Researcher: How does a binder grip a mostly helical surface where glycine, alanine and methionine lie among charged and hydroxyl-bearing side chains? It has to cover the nonpolar patches while accommodating their polar neighbours. The target is a bacterial dinitrogenase iron-molybdenum cofactor biosynthesis domain-containing protein.

Target sequence: MIAVVPVTAEGRTGHSWGKAPRVAVATVSDGAITDWQEHEVRWDVSHDEGTEGSHHARVARFLLDHQVGAVVVDHMGAGMVRMLASMDIRVLQATQDDAHEAVLAAVRAVPA

Starting minibinder, 69 residues: FSFLRFLLRNMNNFSPETIRELKRRKRRAKREIRRLKRAGSGRRIRRARKFLKDIHYDIEVILTLVASR

The predicted pose of the binder on its target:
Amino acid sequence: MIAVVPVTAEGRTGHSWGKAPRVAVATVSDGAITDWQEHEVRWDVSHDEGTEGSHHARVARFLLDHQVGAVVVDHMGAGMVRMLASMDIRVLQATQDDAHEAVLAAVRAVPA
Amino acid sequence: FSFLRFLLRNMNNFSPETIRELKRRKRRAKREIRRLKRAGSGRRIRRARKFLKDIHYDIEVILTLVASR
Repeated sequence: MIAVVPVTAEGRTGHSWGKAPRVAVATVSDGAITDWQEHEVRWDVSHDEGTEGSHHARVARFLLDHQVGAVVVDHMGAGMVRMLASMDIRVLQATQDDAHEAVLAAVRAVPA
Repeated sequence: FSFLRFLLRNMNNFSPETIRELKRRKRRAKREIRRLKRAGSGRRIRRARKFLKDIHYDIEVILTLVASR
């Protein structure tokens, strides 16, 4: 499973999805992270450059390009939740402050 | 089943004619949203505006994704 989580430079879970400056793309296999790639997506900047729809499409393009199956967040607006559901992307709860642990805990909670 | 899910499943096969039709529907939705804003703020009007805003948003997302391929 490929999951995305907002992340700080210190490796902690970020608290903003739609304005995240940085995210991690994690590959999880058999309860372990097998790949971890961080991206300076700067959604905090692009949020102000157009319409809500064009900003959300930019986020969607990133998720499609990385074949993402889940996002791990503590909060997400209803419009984004609706979009991700239409893309078959799970919205999972971030329950840990450490970004690696938040991804592992969230993916473990997904029914097999 | 949602309108956005339908568009996402089919967007790789959209003809230029389909793209033009989506652009027209987006413009119509925006015009109608503005008309309803001038018409009032009752519950029926808010629901109609919400429906049209969702359609406008869904088309905008799809057109942006198609253009970025």

Modeller: The binder meets that surface with helix 1, helix 3 and a loop near its N-terminus. All structures here are computed, and every verdict on binding is a prediction from the modelled interface, not a measurement.

Researcher: Binder S68, in helix 3, hydrogen-bonds to target R61. What does S to M at position 68 do?

Modeller: Computed binding goes up, and this variant becomes the incumbent, the design that further mutations build on. M68 lies against target R58 and R61, probably covering the nonpolar stems of those arginines. Binder T64 also gains contact with target S54, while binder L65 loses target L64.

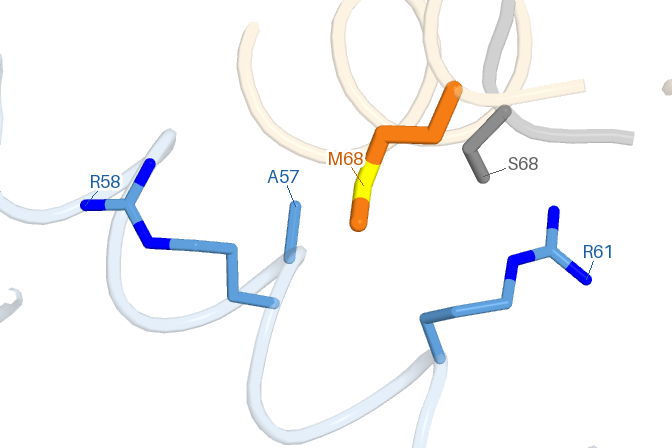
S to M at position 68, with the old side chain gray, the new one orange, and target A57, R58 and R61 blue. The close-ups each come from a single predicted structure, whose polar contacts are dashed; the discussion ignores those that don't recur across predictions.

Researcher: With M68 resting on those two target arginines, what about M to W at position 68?

Modeller: It scores below the incumbent, so methionine stays. No reliable bound arrangement emerges, though a rigid indole may fit less readily than a flexible chain.

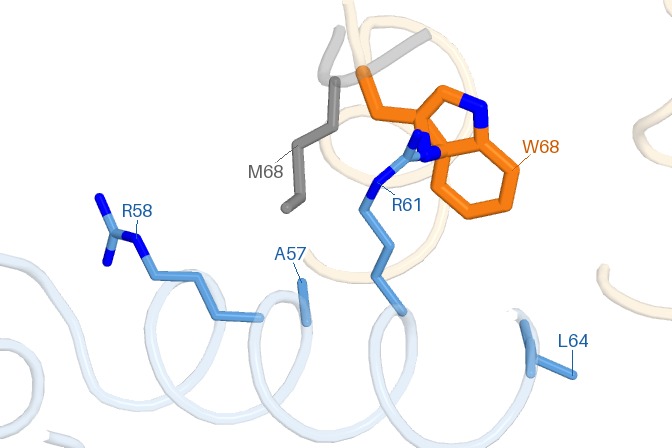
M to W at position 68, beside target R58, R61 and L64.

Researcher: In helix 1, binder R5 touches target S86, hydrogen-bonds to the target's A85 backbone and forms a salt bridge with its D88. In helix 3, binder L65 contacts target A57, A60 and R61, with a backbone hydrogen bond to the last. What of R to S at position 5 with L to V at position 65?

Modeller: That variant is a far poorer predicted binder and cannot be placed with confidence. Both side chains get shorter and may fall short of their partners, but their effects cannot be separated.

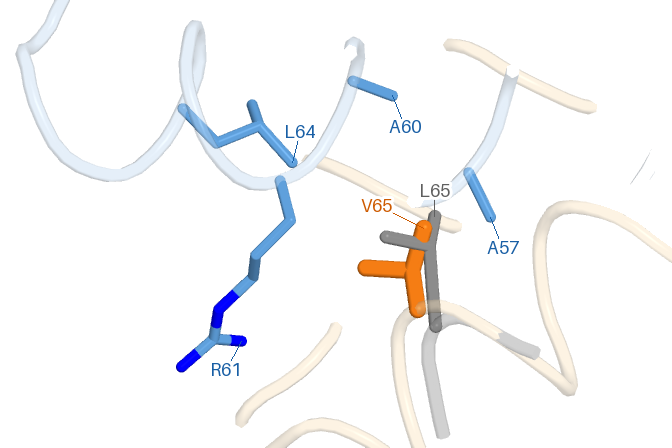
L to V at position 65, beside target A57, A60 and R61.

Researcher: Binder L8, in helix 1, sits against target S86 and M87. How does L to H at position 8 fare?

Modeller: Computed binding goes down sharply, and the pose is uncertain. A polar ring is plausibly a poor substitute for leucine next to methionine.

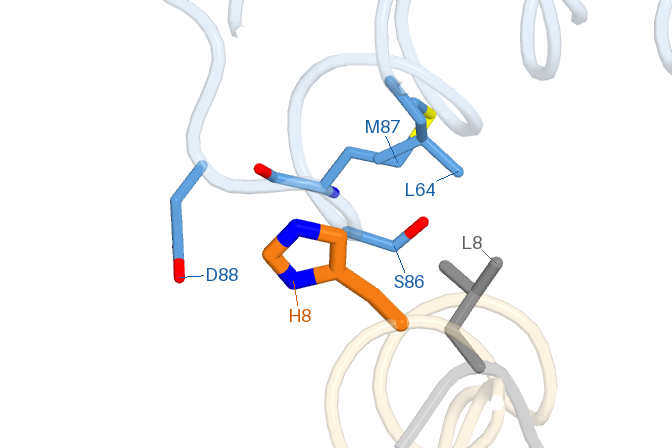
L to H at position 8, near target S86, M87 and D88.

Researcher: Binder T64, in helix 3, touches target S54 and A57. And T to I at position 64?

Modeller: It scores about level with the incumbent, which keeps threonine. Isoleucine touches the same residues, and binder R9 gains a salt bridge to target D88. Either branched side chain seems adequate, with or without a hydroxyl.

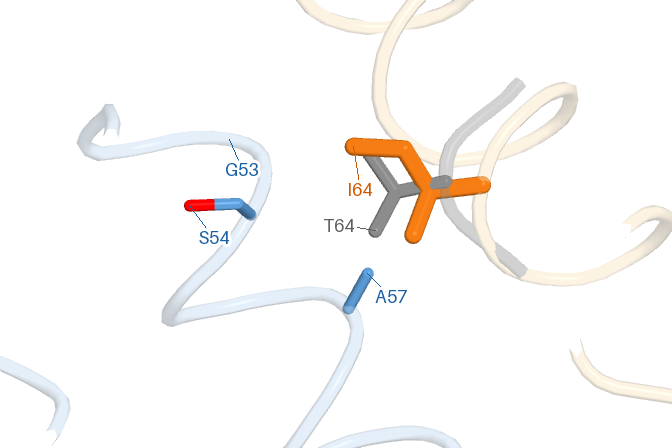
T to I at position 64, near target G53, S54 and A57.

Researcher: What about R to P at position 5, where the arginine engages target A85, S86 and D88?

Modeller: The variant scores far below the incumbent and has no dependable pose. Proline cannot supply arginine's charge or hydrogen-bond donors, and it may also distort helix 1.

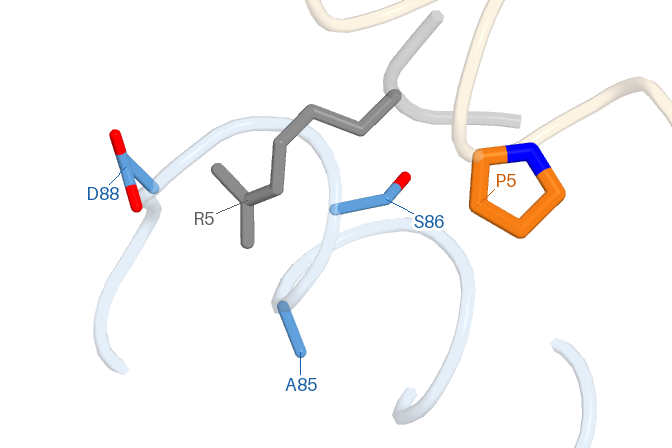
R to P at position 5, with target A85, S86 and D88.

Researcher: Binder L8 meets target S86 and M87, and binder L65 meets target A57, A60 and R61. What follows from L to F at position 8 with L to V at position 65?

Modeller: Computed binding goes down steeply, leaving no trustworthy structure to interpret. Both variants carrying V65 fare badly, which casts suspicion on it, but neither isolates it.

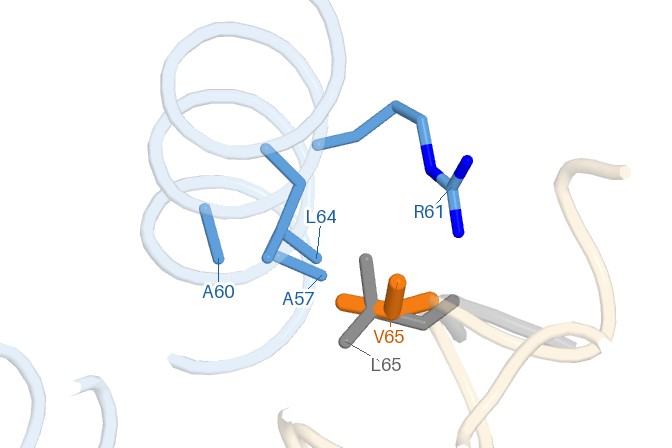
L to V at position 65, with target A57, A60, R61 and L64.

Researcher: Binder S2, in the loop, hydrogen-bonds to target S86. What happens with S to D at position 2?

Modeller: This is a far better predicted binder and the new incumbent. D2 keeps that hydrogen bond, and binder Y57 gains contact with target M83. A carboxylate may accept the bond more strongly, though the contacts hardly explain so large a gain.

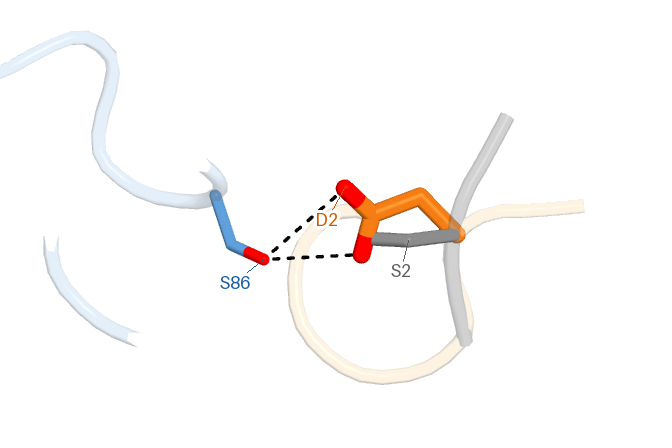
S to D at position 2, beside target S86.

Researcher: Binder E60, in helix 3, hydrogen-bonds to target T51 and lies against it and G53. Binder M68 covers target R58 and R61. What about E to T at position 60 with M to Y at position 68?

Modeller: The pair scores far below the incumbent. T60 retains only target G53, Y68 retains only target R61, and binder Y57 loses target M83. Threonine is probably too short to reach target T51, but either mutation could be responsible.

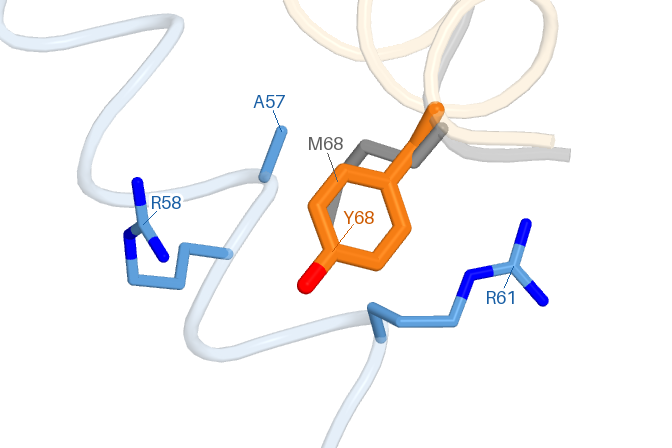
M to Y at position 68, near target A57, R58 and R61.

Researcher: Binder D2 bonds to target S86. Binder Y57, in helix 3, touches target G53, H56 and M83, and hydrogen-bonds to the target's H56 and G79 backbone. How does D to T at position 2 with Y to H at position 57 compare?

Modeller: Computed binding is essentially unchanged, so the incumbent stands. T2 still bonds to target S86, while H57 touches target E52 and hydrogen-bonds to target H56 and R82. The mutations could both be neutral, or they could offset each other.

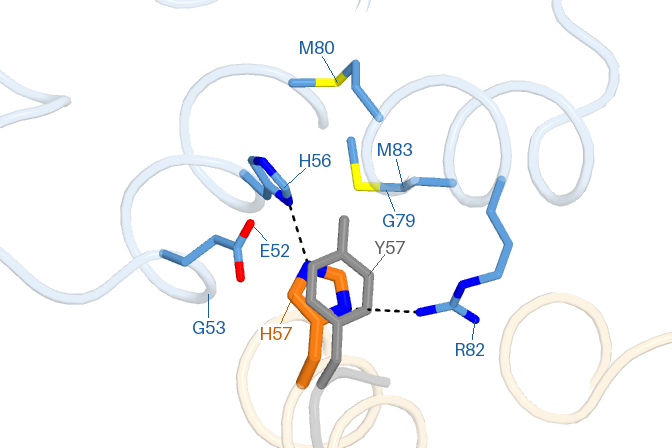
Y to H at position 57, among target E52, H56, G79, R82 and M83.

Researcher: And L to H at position 8, the leucine by target S86 and M87, now that the incumbent carries D2?

Modeller: Again it is a much poorer predicted binder with no settled pose. The loop mutation apparently cannot compensate for a polar ring here.

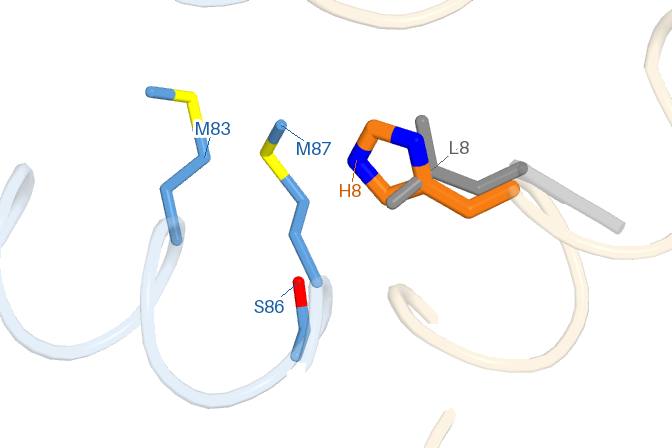
L to H at position 8, near target M83, S86 and M87.

Researcher: Binder D54, in helix 3, lies against target R82 and forms a salt bridge with it. The binder's terminal R69 only grazes target R61. What of D to H at position 54 with R to Q at position 69?

Modeller: This variant scores above the incumbent and replaces it. H54 rests on target R82 without the salt bridge, Q69 remains marginal, and binder Y57 loses its bond to target G79. Histidine may stack well against arginine, or removing binder R69 may ease repulsion from target R61. Neither mutation can take sole credit.

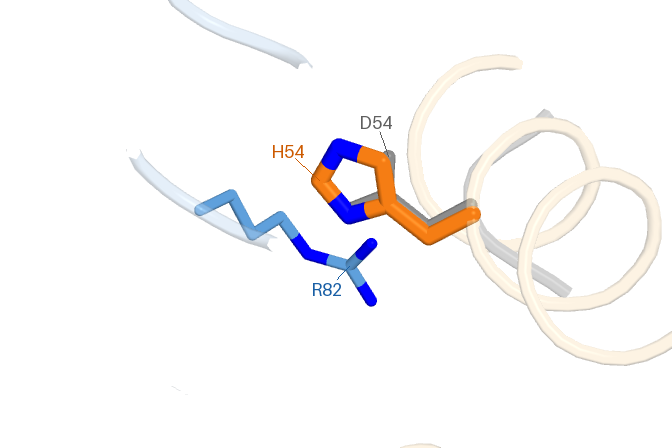
D to H at position 54, beside target R82.

Researcher: Binder L4, in helix 1, contacts target M83 and S86, while binder L65 sits on target A57, A60 and R61. What about L to F at position 4 with L to F at position 65?

Modeller: Computed binding goes down a long way, and the binder's placement becomes uncertain. One or both rings may be too bulky for the space leucine fills.

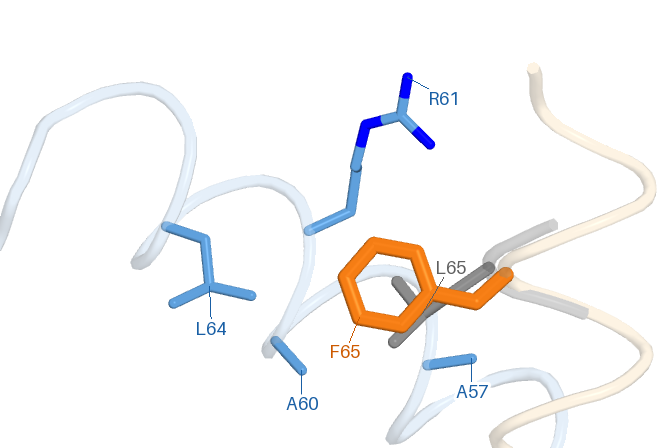
L to F at position 65, near target A57, A60 and R61.

Researcher: Binder E60 engages target T51 and G53, and binder Q69 just brushes target R61. How does E to D at position 60 with Q to F at position 69 do?

Modeller: It is a far poorer predicted binder. D60 keeps target G53 and the hydrogen bond to target T51, but no longer packs against that threonine. F69 settles on target R61, whose backbone hydrogen bond with the binder shifts from L65 to M68. The shorter acid may cost useful packing, though the ring could also contribute.

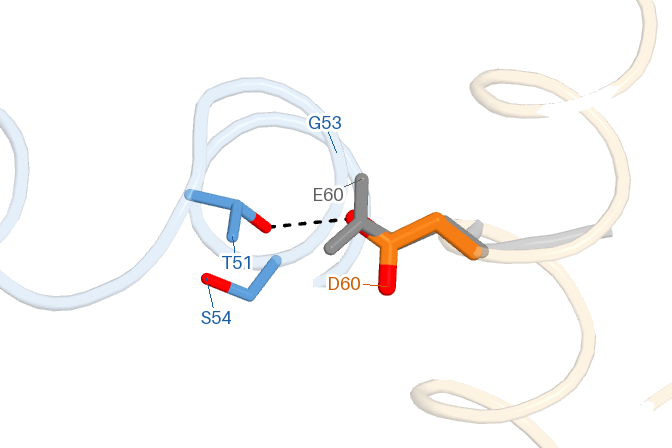
E to D at position 60, with target T51, G53 and S54.

Researcher: Binder Y57 now touches target G53 and H56, bonding to the latter. Binder I62, also in helix 3, has no consistent target contact. What about Y to H at position 57 with I to V at position 62?

Modeller: Computed binding goes up, and both mutations enter the incumbent. H57 again touches target E52 and hydrogen-bonds to target H56 and R82, while binder L8 loses target S86. A compact polar ring may suit these neighbours, but H57 gives no net gain alongside T2, so an indirect effect of V62 remains possible.

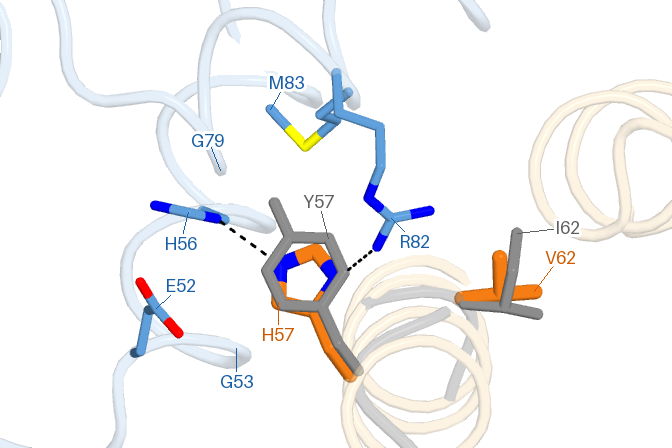
Y to H at position 57 and I to V at position 62, with target E52, H56 and R82.

Researcher: What does E to Y at position 60 do, given glutamate's bond to target T51 and its packing there and on target G53?

Modeller: It scores far below the incumbent. Y60 touches target G53 and S54 but not T51. Binder H57 also loses target E52, and binder V61 loses target M83. Every replacement for E60 gives up packing on target T51, suggesting that glutamate's reach and shape matter.

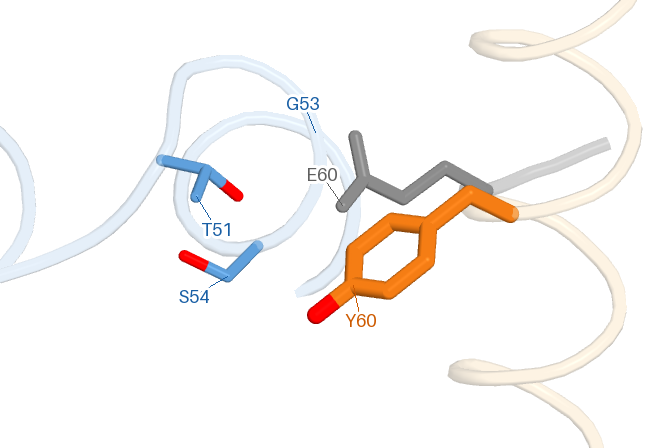
E to Y at position 60, near target T51, G53 and S54.

Researcher: Binder V61, in helix 3, nestles against target G53, A57 and M83. And V to F at position 61?

Modeller: The result is a much poorer predicted binder. F61 reaches target H56, A57, A60 and M83, and binder L8 regains target S86, but binder L4 loses target M83. The ring probably crowds a closely fitted spot, despite touching more residues.

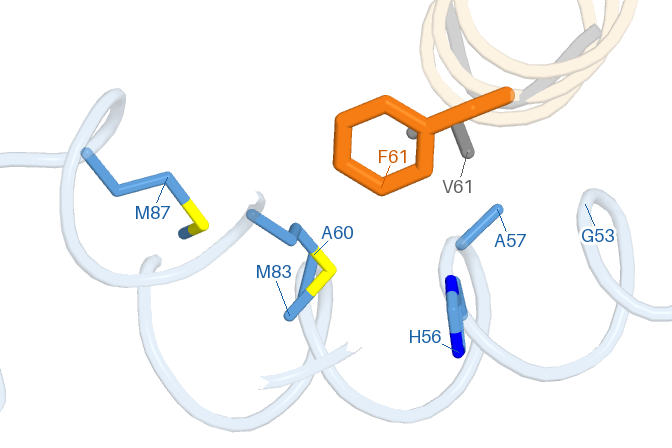
V to F at position 61, among target G53, H56, A57, A60 and M83.

Researcher: Which design ranks highest overall?

Modeller: The incumbent carrying D2, H54, H57, V62, M68 and Q69, a far better predicted binder than the start.

Its sequence: FDFLRFLLRNMNNFSPETIRELKRRKRRAKREIRRLKRAGSGRRIRRARKFLKHIHHDIEVVLTLVAMQ

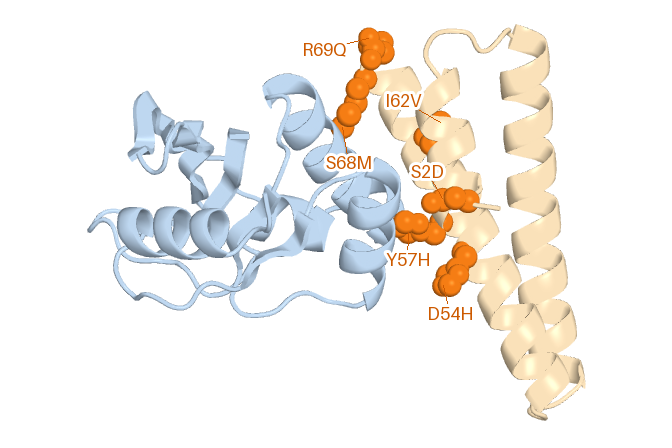
The whole final complex, with the target pale blue, the binder pale orange and side chains that differ from the start as orange spheres.

Researcher: What does this target want from a binder?

Modeller: Around target M83 to D88, the predictions favor a hydrogen-bonding aspartate at binder position 2, leucine at 4 and a salt-bridging arginine at 5. They also favor keeping leucine at 8, although it is not among the final design's main contacts.

Along binder helix 3, they favor glutamate at 60 to reach target T51, compact valine at 61, leucine at 65 over the target's alanines, and flexible methionine at 68 along its arginines. Position 64 accepts threonine or isoleucine. Binder H54, H57 and D58 surround target R82, with D58 supplying a salt bridge, though support for the histidines comes only from paired mutations.

The predictions disfavor proline at binder position 5, histidine at 8, and large aromatic rings at 60, 61 and 68. Shortening binder E60 or replacing binder L4 or L65 also looks risky, on evidence from pairs alone.